# A nanobody against a helical face of an Hpt domain

The surface covered by this nanobody lay on the helices of an Hpt domain-containing protein from Breoghania sp. Along one stretch, alanine, threonine and methionine sat among charged side chains. Along another, leucines and a phenylalanine flanked two acidic residues, with a histidine and a lysine just beyond.

Target sequence: MSQTEQATWNDLYETLRAKYLKAMPERLETLEAMLREIEHCEDPGLLREDLTFHAHKIVGSGKTYGFDAISAQARRLEDALRDFSLTLDEATRPAGALIKECRKVISSGPTG

Starting nanobody (VHH): EVQLVESGGGLVQAGGSLRLSCVASGIDVDDHYLAWYRQPPGNERDWVATILPHMPVYADSVKGRFTVSRDNAKNTLYLQMNSLEPEDTATYYCWDQDFNIWGQGTLVTVSS

The two are predicted to dock like this:
């Protein structure tokens, strides 16, 4: 791969990182909507599976785009959700820290 | 190239029903978080609903009246809108969270 091709790949990465950050408010809204369903859902087991999947995707995407704090908090949430000794309410408590990190990134922009 | 194309909008009387479609290409609708948003005239986009792997989640203002679903064979996301109110008047957009891709929108006008 030439230096010009490597520079092109680096520019694409920064573009994708900026797009990922731009969608963070909507991404956070999805998480908050799922958390609101805890009190009203008819099948908490299925909601737990969907929450686990959502947290898992955030772990991966956070690592991919260099948002390590987000990825770390998403990992804590995912680990709690996979711990079936915890109730759903207990397992979702780490979501607060994840939400806080997402909001911090939204307010700070790409470098924060 | 990833594209989302909404259709099915139109003019409908209050109390009526309408079904919107979002046809996806370049992604599989069962592998992505897809959502409906709407933009009322002169206002910002508002979240309407998101379809998760096992269940949808809805904004309070549409819960019980709107239903999201998908047809994996047609690679299409649907929004069934019942008991429409004039306040539902908006351009409706399909959104892919993973790539932050928006459709072009389809206009729904609800007359009293």
């Amino acid at each position: 791969m030439s230096q010009t091709e490597q520079a092109t790949w680096n520019d694409l990465y920064e573009t994708l990182r900026a797009k990922y950050l731009k969608a963070m408010p909507e991404r956070l809204e999805t998480l908050e909507a799922m958390l609101r369903e805890i009190e009203h859902c008819e099948d908490p087991g299925l909601l737990r599976e969907d929450l686990t999947f959502h947290a898992h995707k955030i772990v991966g995407s956070g690592k991919t785009y260099g948002f390590d704090a987000i990825s770390a908090q998403a990992r804590r949430l995912e680990d709690a959700l996979r711990d079936f000794s915890l109730t759903l309410d207990e397992a979702t408590r780490p979501a607060g820290a994840l939400i806080k990190e997402c909001r911090k990134v939204i307010s700070s922009g790409p470098t924060g | 190239e990833v594209q989302l194309v909404e259709s099915g909008g139109g003019l409908v009387q209050a109390g009526g029903s309408l079904r919107l479609s979002c046809v996806a290409s370049g992604i599989d609708v069962d592998d992505h978080y897809l959502a409906w948003y709407r933009q009322p005239p002169g206002n910002e986009r508002d979240w309407v609903a998101t379809i998760l792997p096992h269940m949808p989640v809805y904004a309070d203002s549409v819960k019980g009246r709107f239903t999201v679903s998908r047809d994996n064979a047609k690679n299409t996301l649907y929004l069934q809108m019942n008991s429409l109110e004039p306040e539902d008047t908006a351009t409706y957009y399909c959104w892919d969270q993973d790539f932050n891709i928006w459709g072009q929108g389809t206009l729904v006008t609800v007359s009293s």

Numbering runs sequentially along each chain and follows no antibody scheme. All structures and outcomes here were computed, and none was confirmed by experiment. Each step was made on the best design so far and compared with it.

## Step 1: Y33F + H54F + D98Y + N100I

In the binder's CDR1, Tyr33 lay against target Thr30, Phe53 and His54, hydrogen-bonding to the histidine's backbone. Binder His54 in CDR2 bonded to target Asp50, while in CDR3 Asp98 paired with target Lys57 and Asn100 touched Ala23. Replacing all four was expected to reduce affinity sharply. No reliable pose emerged, and the loss of several polar contacts at once could not be traced to one mutation.

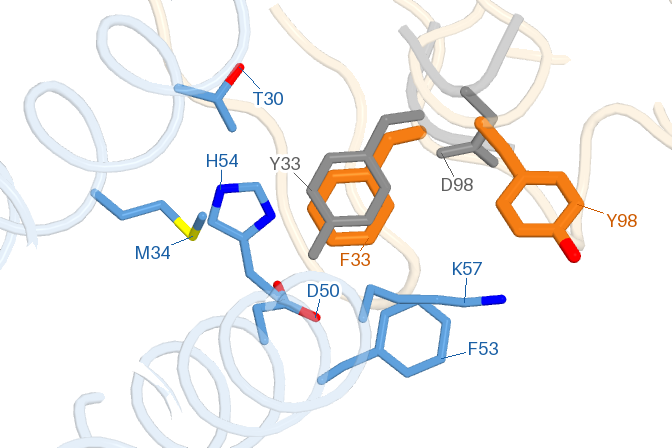
Y33F and D98Y near target Phe53, His54 and Lys57, with old side chains gray, new ones orange and target residues blue. Throughout, dashed lines are the polar contacts of just the one model drawn; the text counts only contacts that most of the models share.

## Step 2: L52E

Binder Leu52 in CDR2 rested on target Met34 and Asp50. With glutamate there, a large reduction in affinity was expected, and the complex could not be placed with confidence. A carboxylate beside Asp50 would probably be repelled, and would be costly to bury against methionine.

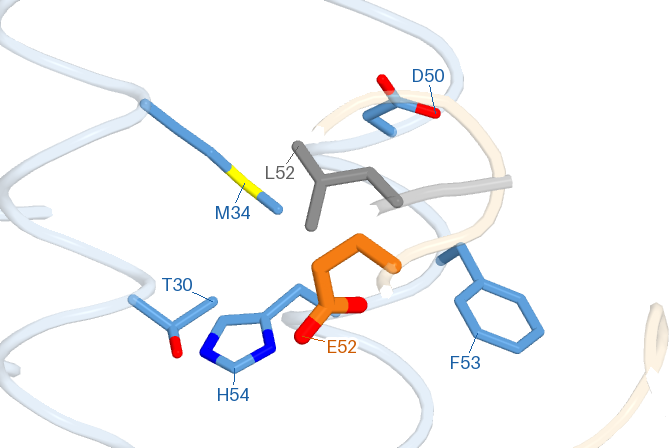
L52E with target Met34 and Asp50.

## Step 3: H54R

Binder His54 touched target Leu46, Glu49 and Asp50, bonding to Asp50 through both side chain and backbone. Arginine was expected to reduce affinity. Its charge should suit these acidic neighbors, but with no dependable pose, the contacts offered no explanation.

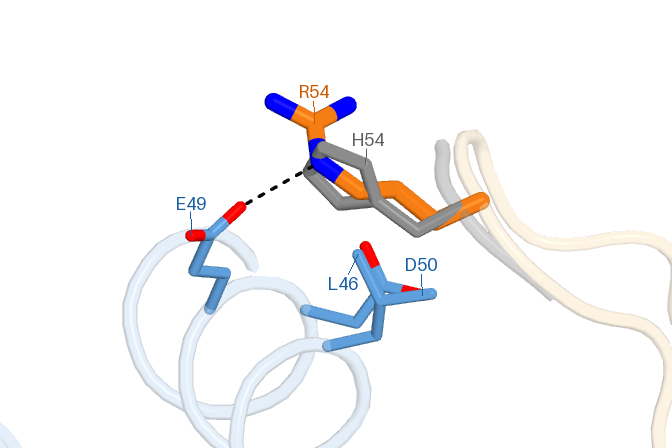
H54R beside target Leu46, Glu49 and Asp50.

## Step 4: V57A

At the far end of CDR2, binder Val57 sat on target Ala33 and Glu37. Trimming it to alanine was expected to enhance affinity, and the mutation was carried forward.

The nanobody shifted, bringing its Ala57 against target Thr30. Binder Tyr33 left Thr30 and Phe53 to hydrogen-bond with target Glu26, and the backbone of binder Asp31 reached target Lys57. The benefit probably came from this reseating more than from the alanine's own contact.

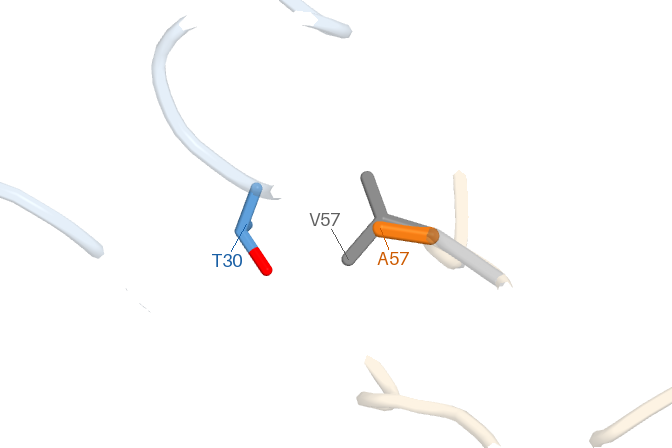
V57A near target Thr30, with the old binder laid onto the new pose.

## Step 5: P53L

Binder Pro53 in CDR2 lay against target Asp50 and Phe53. Leucine was expected to reduce affinity greatly and gave no trustworthy pose. Proline restricts the backbone, so it may have held the loop in a shape that fitted the helix.

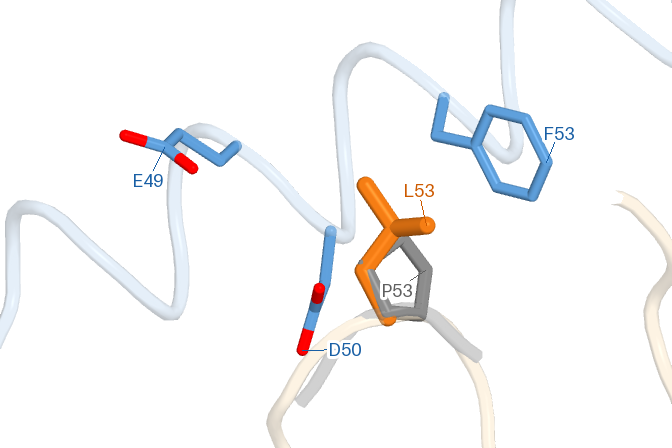
P53L near target Glu49, Asp50 and Phe53.

## Step 6: Y33F + Q97N

Binder Tyr33 now bonded to target Glu26 and touched His54 and Lys57. Gln97 in the binder's CDR3 bonded to target Arg27, Ser61 and the Lys57 backbone. Expected affinity fell steeply with the pair, and the binding mode became uncertain. Removing a hydroxyl and shortening an amide may have undone bonds that supported this particular pose.

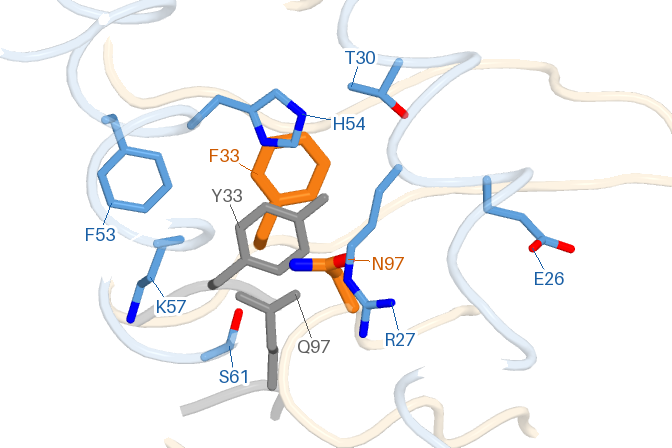
Y33F and Q97N among target Glu26, Arg27, Lys57 and Ser61.

## Step 7: Y33F + P53L

This step again changed binder Tyr33, the partner of target Glu26, now together with Pro53, which touched target Asp50 and Phe53. The combination was expected to reduce affinity.

In a shifted pose, binder Phe33 met target Phe53 and His54, while Leu53 touched the same phenylalanine and made a backbone bond to Asp50. The binder's framework gained contacts with target Glu29 and Ala33 but lost others with Lys22 and Glu26. Losing the proline may again have contributed.

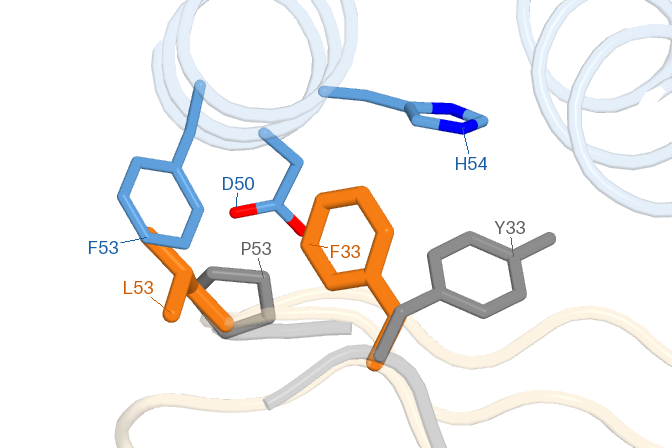
Y33F and P53L against target Asp50, Phe53 and His54, with the old binder laid onto the new pose.

## Step 8: D98L

Binder Asp98 formed a salt bridge with target Lys57. A severe reduction in affinity was expected from leucine, and no convincing pose remained. Leucine is similar in size but cannot pair with lysine, which suggested that the charge mattered.

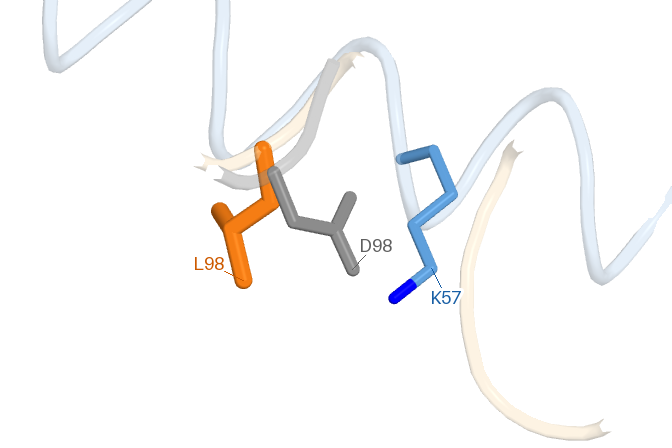
D98L near target Lys57, with the variant laid onto the earlier design's pose.

## Step 9: H54F + M55V + A57H + D98E

In the binder, His54 bonded to target Glu49 and Asp50, Met55 touched Leu47, Ala57 touched Thr30, and Asp98 paired with Lys57. Together these mutations were expected to reduce affinity markedly. The model found no settled arrangement. Phenylalanine cannot reproduce histidine's side-chain bonds, though any of the four changes could have contributed.

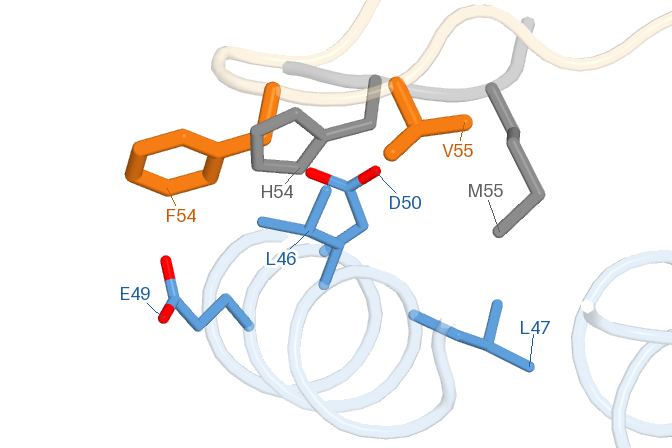
H54F and M55V beside target Leu46, Leu47, Glu49 and Asp50.

## Step 10: Y33F + M55V

Binder Tyr33 still bonded to target Glu26, while Met55 touched target Leu47 and made a backbone bond to Asp50. This pair was expected to enhance affinity, and both mutations joined the best design so far.

The pose moved again. Binder Phe33 settled among target Thr30, Met34, Phe53, His54 and Lys57, and Val55 reached both Leu46 and Leu47 while keeping the backbone bond. Binder His54 gained a hydrogen bond to Asp50. Better nonpolar packing was the likely reason, but neither mutation was tested alone, and Y33F had fared poorly in other company.

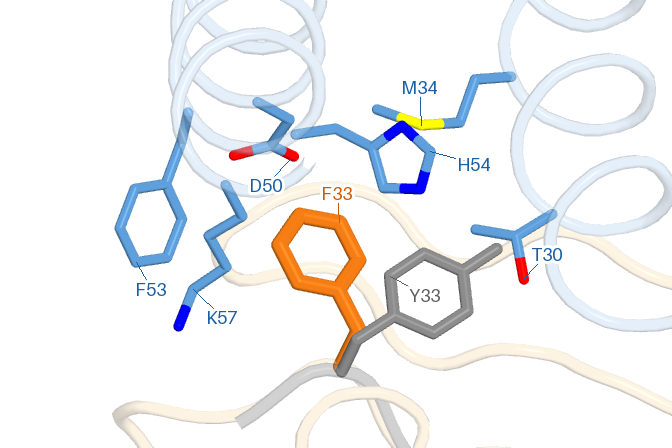
Y33F among target Thr30, Met34, Phe53 and His54, with the old binder laid onto the new pose.

## Step 11: F33E + Q97E

Binder Phe33 occupied that patch between target Met34 and Phe53, and Gln97 now bonded to target Thr30 and His54. Introducing glutamate at both positions was expected to reduce affinity.

Binder Glu33 bonded to target His54 but lost Thr30, Met34 and Lys57, while Glu97 formed a salt bridge with target Arg27. The new polar contacts apparently did not repay the lost packing and hydrogen bonds.

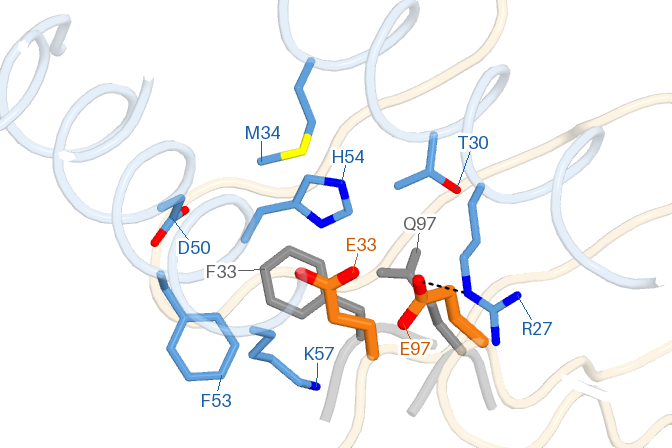
F33E and Q97E with target Arg27, Thr30, Met34 and His54.

## Step 12: W95F + N100Y

In the binder's CDR3, Trp95 leaned on target Glu26, and Asn100 touched Ala23 and bonded to the Lys19 backbone. Reduced affinity was expected for this variant.

Binder Phe95 kept Glu26, and Tyr100 spread over target Lys19, Lys22 and Ala23 without the hydrogen bond. Elsewhere, binder Phe33 lost target Met34. Either loss, or the smaller ring at position 95, might account for the result.

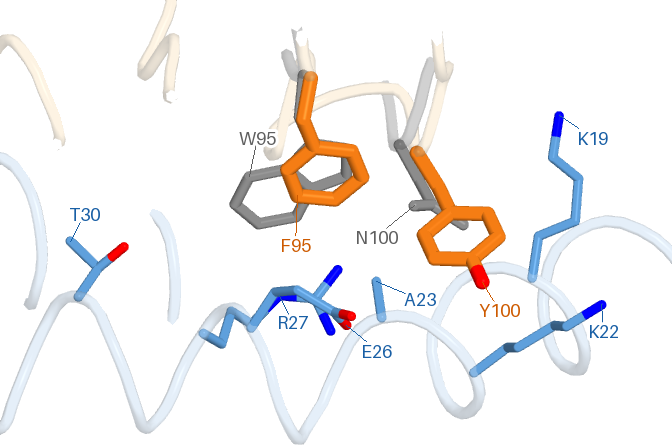
N100Y and W95F near target Lys19, Lys22, Ala23 and Glu26.

## Step 13: D31E + A57L + Q97N + N100D

Binder Asp31 only grazed target Phe53 and Lys57, and Ala57 lay on target Ala33 and Glu37. Gln97 bonded to target Thr30 and His54, and Asn100 to the Lys19 backbone. The four mutations were expected to enhance affinity, and all were retained.

Binder Leu57 added target Met34 to its contacts, and Asp100 lay against Lys19 and Ala23 with a backbone bond to the lysine. Glu31 and Asn97 made only glancing contact. Extra hydrophobic burial and an acid near basic residues were both plausible contributors, though their shares could not be separated.

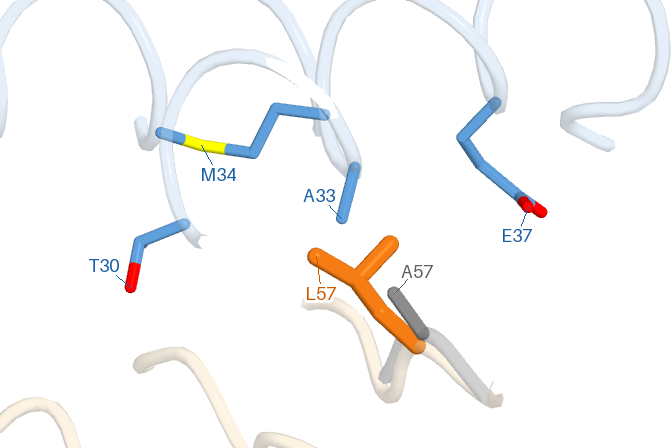
A57L against target Ala33, Met34 and Glu37.

## Step 14: F33L + P53L + D98F + F99Y

Binder Phe33 and Pro53 both pressed on target Phe53, Asp98 paired with target Lys57, and Phe99 just brushed Lys19. This set was expected to reduce affinity drastically and yielded no credible pose. It removed the proline and the aspartate, each already costly to replace alone, so it said little about the other two mutations.

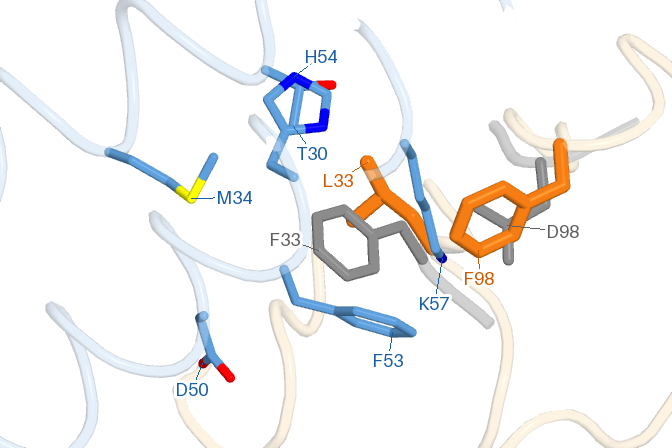
F33L and D98F near target Met34, Phe53 and Lys57, with the variant laid onto the earlier design's pose.

## Step 15: L52G

Binder Leu52 still touched target Met34 and Asp50. Removing its side chain was expected to enhance affinity, and this became the best design so far.

Gly52 itself hardly reached Asp50. However, binder Phe33 now contacted that aspartate, Glu31 met target Phe53, and the Phe99 backbone bonded to target Lys19. Glycine probably let the neighbors settle closer without the repulsive charge that glutamate had brought.

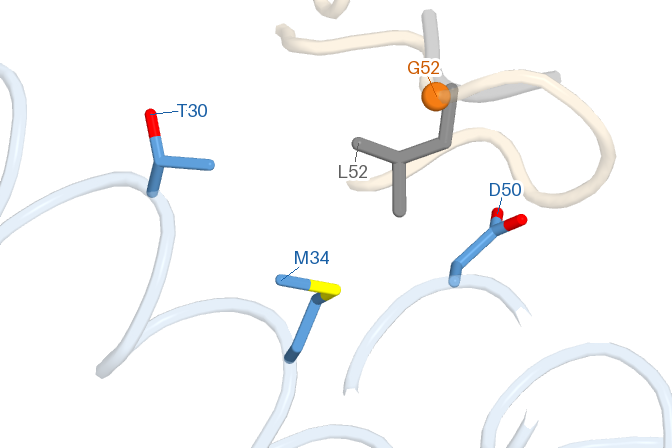
L52G near target Thr30, Met34 and Asp50.

## Step 16: V55P

Binder Val55 lay on target Leu46 and Leu47, with its backbone bonded to Asp50. For proline, the expectation was a large reduction in affinity, with no well-defined pose. Methionine and valine had both made that bond, and proline, lacking an amide hydrogen, presumably could not.

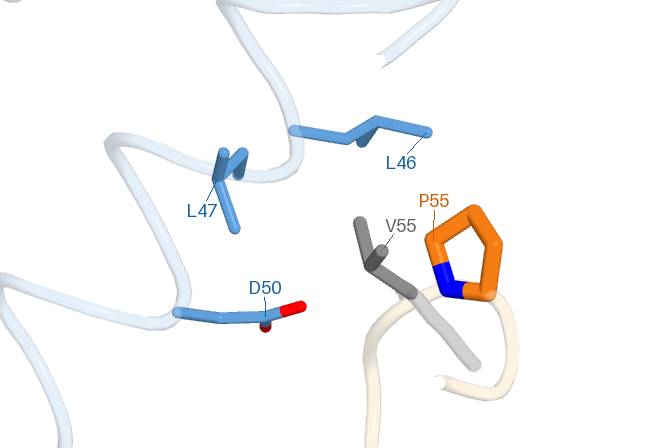
V55P beside target Leu46, Leu47 and Asp50.

## Step 17: L57V

Binder Leu57 covered target Ala33, Met34 and Glu37. Returning to valine was expected to leave affinity about the same, so leucine stayed. Valine kept Ala33 and Glu37 but lost Met34, suggesting that this extra contact counted for little here.

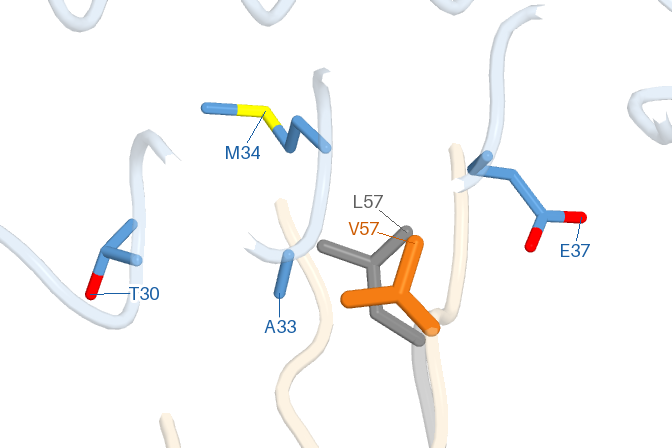
L57V against target Ala33, Met34 and Glu37.

## Step 18: H54R

Binder His54 touched target Leu46 and Glu49 and bonded to Asp50, as it had at the start. This time arginine left expected affinity essentially unchanged, and it was not adopted.

Arg54 kept the backbone bond and traded the side-chain bond to Asp50 for a salt bridge with Glu49, apparently an even exchange. The contrast with step 3 suggested that tolerance depended on the surrounding mutations.

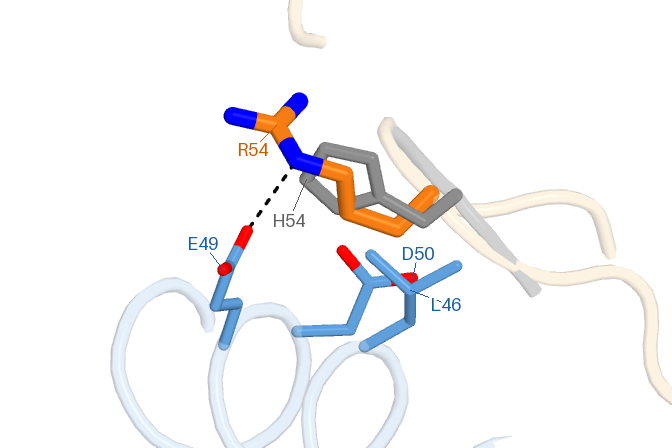
H54R with target Leu46, Glu49 and Asp50.

## Step 19: N97S + D100Q

Binder Asn97 skimmed target Glu26, Arg27, Thr30 and His54, while Asp100 touched Lys19 and Ala23 and now paired with Arg27. No appreciable change in affinity was expected, and the pair was not kept.

Binder Ser97 made no persistent contact, while Gln100 touched target Tyr20 and Ala23 and hydrogen-bonded to Arg27. A neutral polar partner for that arginine seemed adequate.

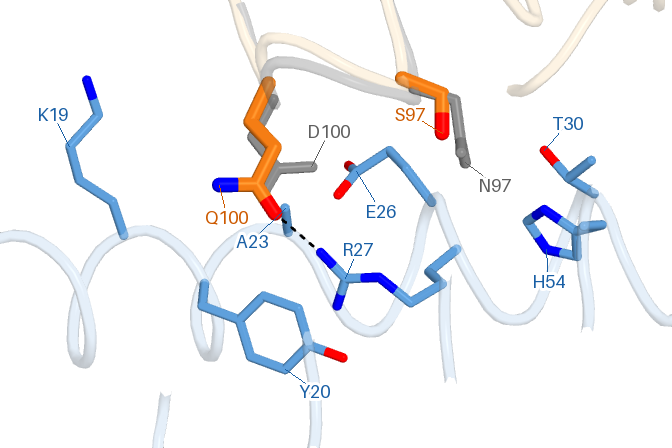
D100Q and N97S near target Tyr20, Ala23 and Arg27.

## What the predictions favor on this surface

The best design overall came from step 15 and differed from the start by D31E + Y33F + L52G + M55V + V57L + Q97N + N100D. Its interface was modelled with confidence, and it was expected to have much greater affinity than the starting nanobody.

Final sequence: EVQLVESGGGLVQAGGSLRLSCVASGIDVDEHFLAWYRQPPGNERDWVATIGPHVPLYADSVKGRFTVSRDNAKNTLYLQMNSLEPEDTATYYCWDNDFDIWGQGTLVTVSS

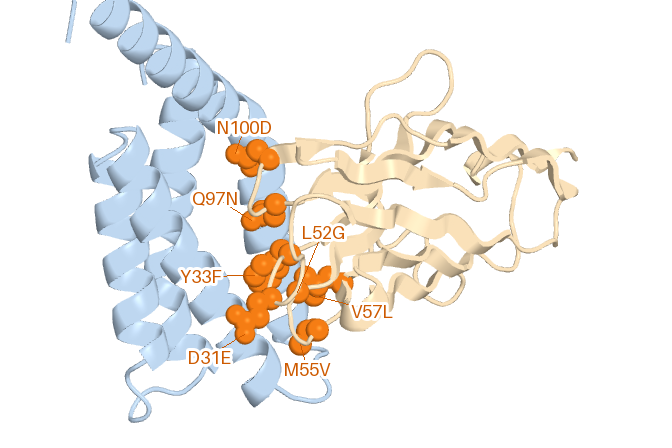
The final complex, with the target pale blue, the binder pale orange and side chains that differ from the start as orange spheres.

The predictions favored a phenylalanine at binder position 33, set among target Thr30, Met34, Phe53 and His54 and accompanied by valine at 55 against Leu46 and Leu47. CDR2 did best with glycine at 52, proline at 53, and backbone bonds from 54 and 55 to target Asp50. Position 54 suited a hydrogen-bond donor facing the target's acids, either histidine or, in the final setting, arginine. At 57, leucine and valine served about equally over target Ala33.

In CDR3, the predictions favored aspartate at 98 opposite target Lys57, while 97 and 100 accepted more than one polar side chain. Binder Tyr37, Trp47, Trp95 and Trp102 completed the interface over target Glu26, Glu29 and Ala33.

The clearest things to avoid, by these predictions, were an acid at binder position 52, leucine in place of Pro53 or Asp98, and proline at 55.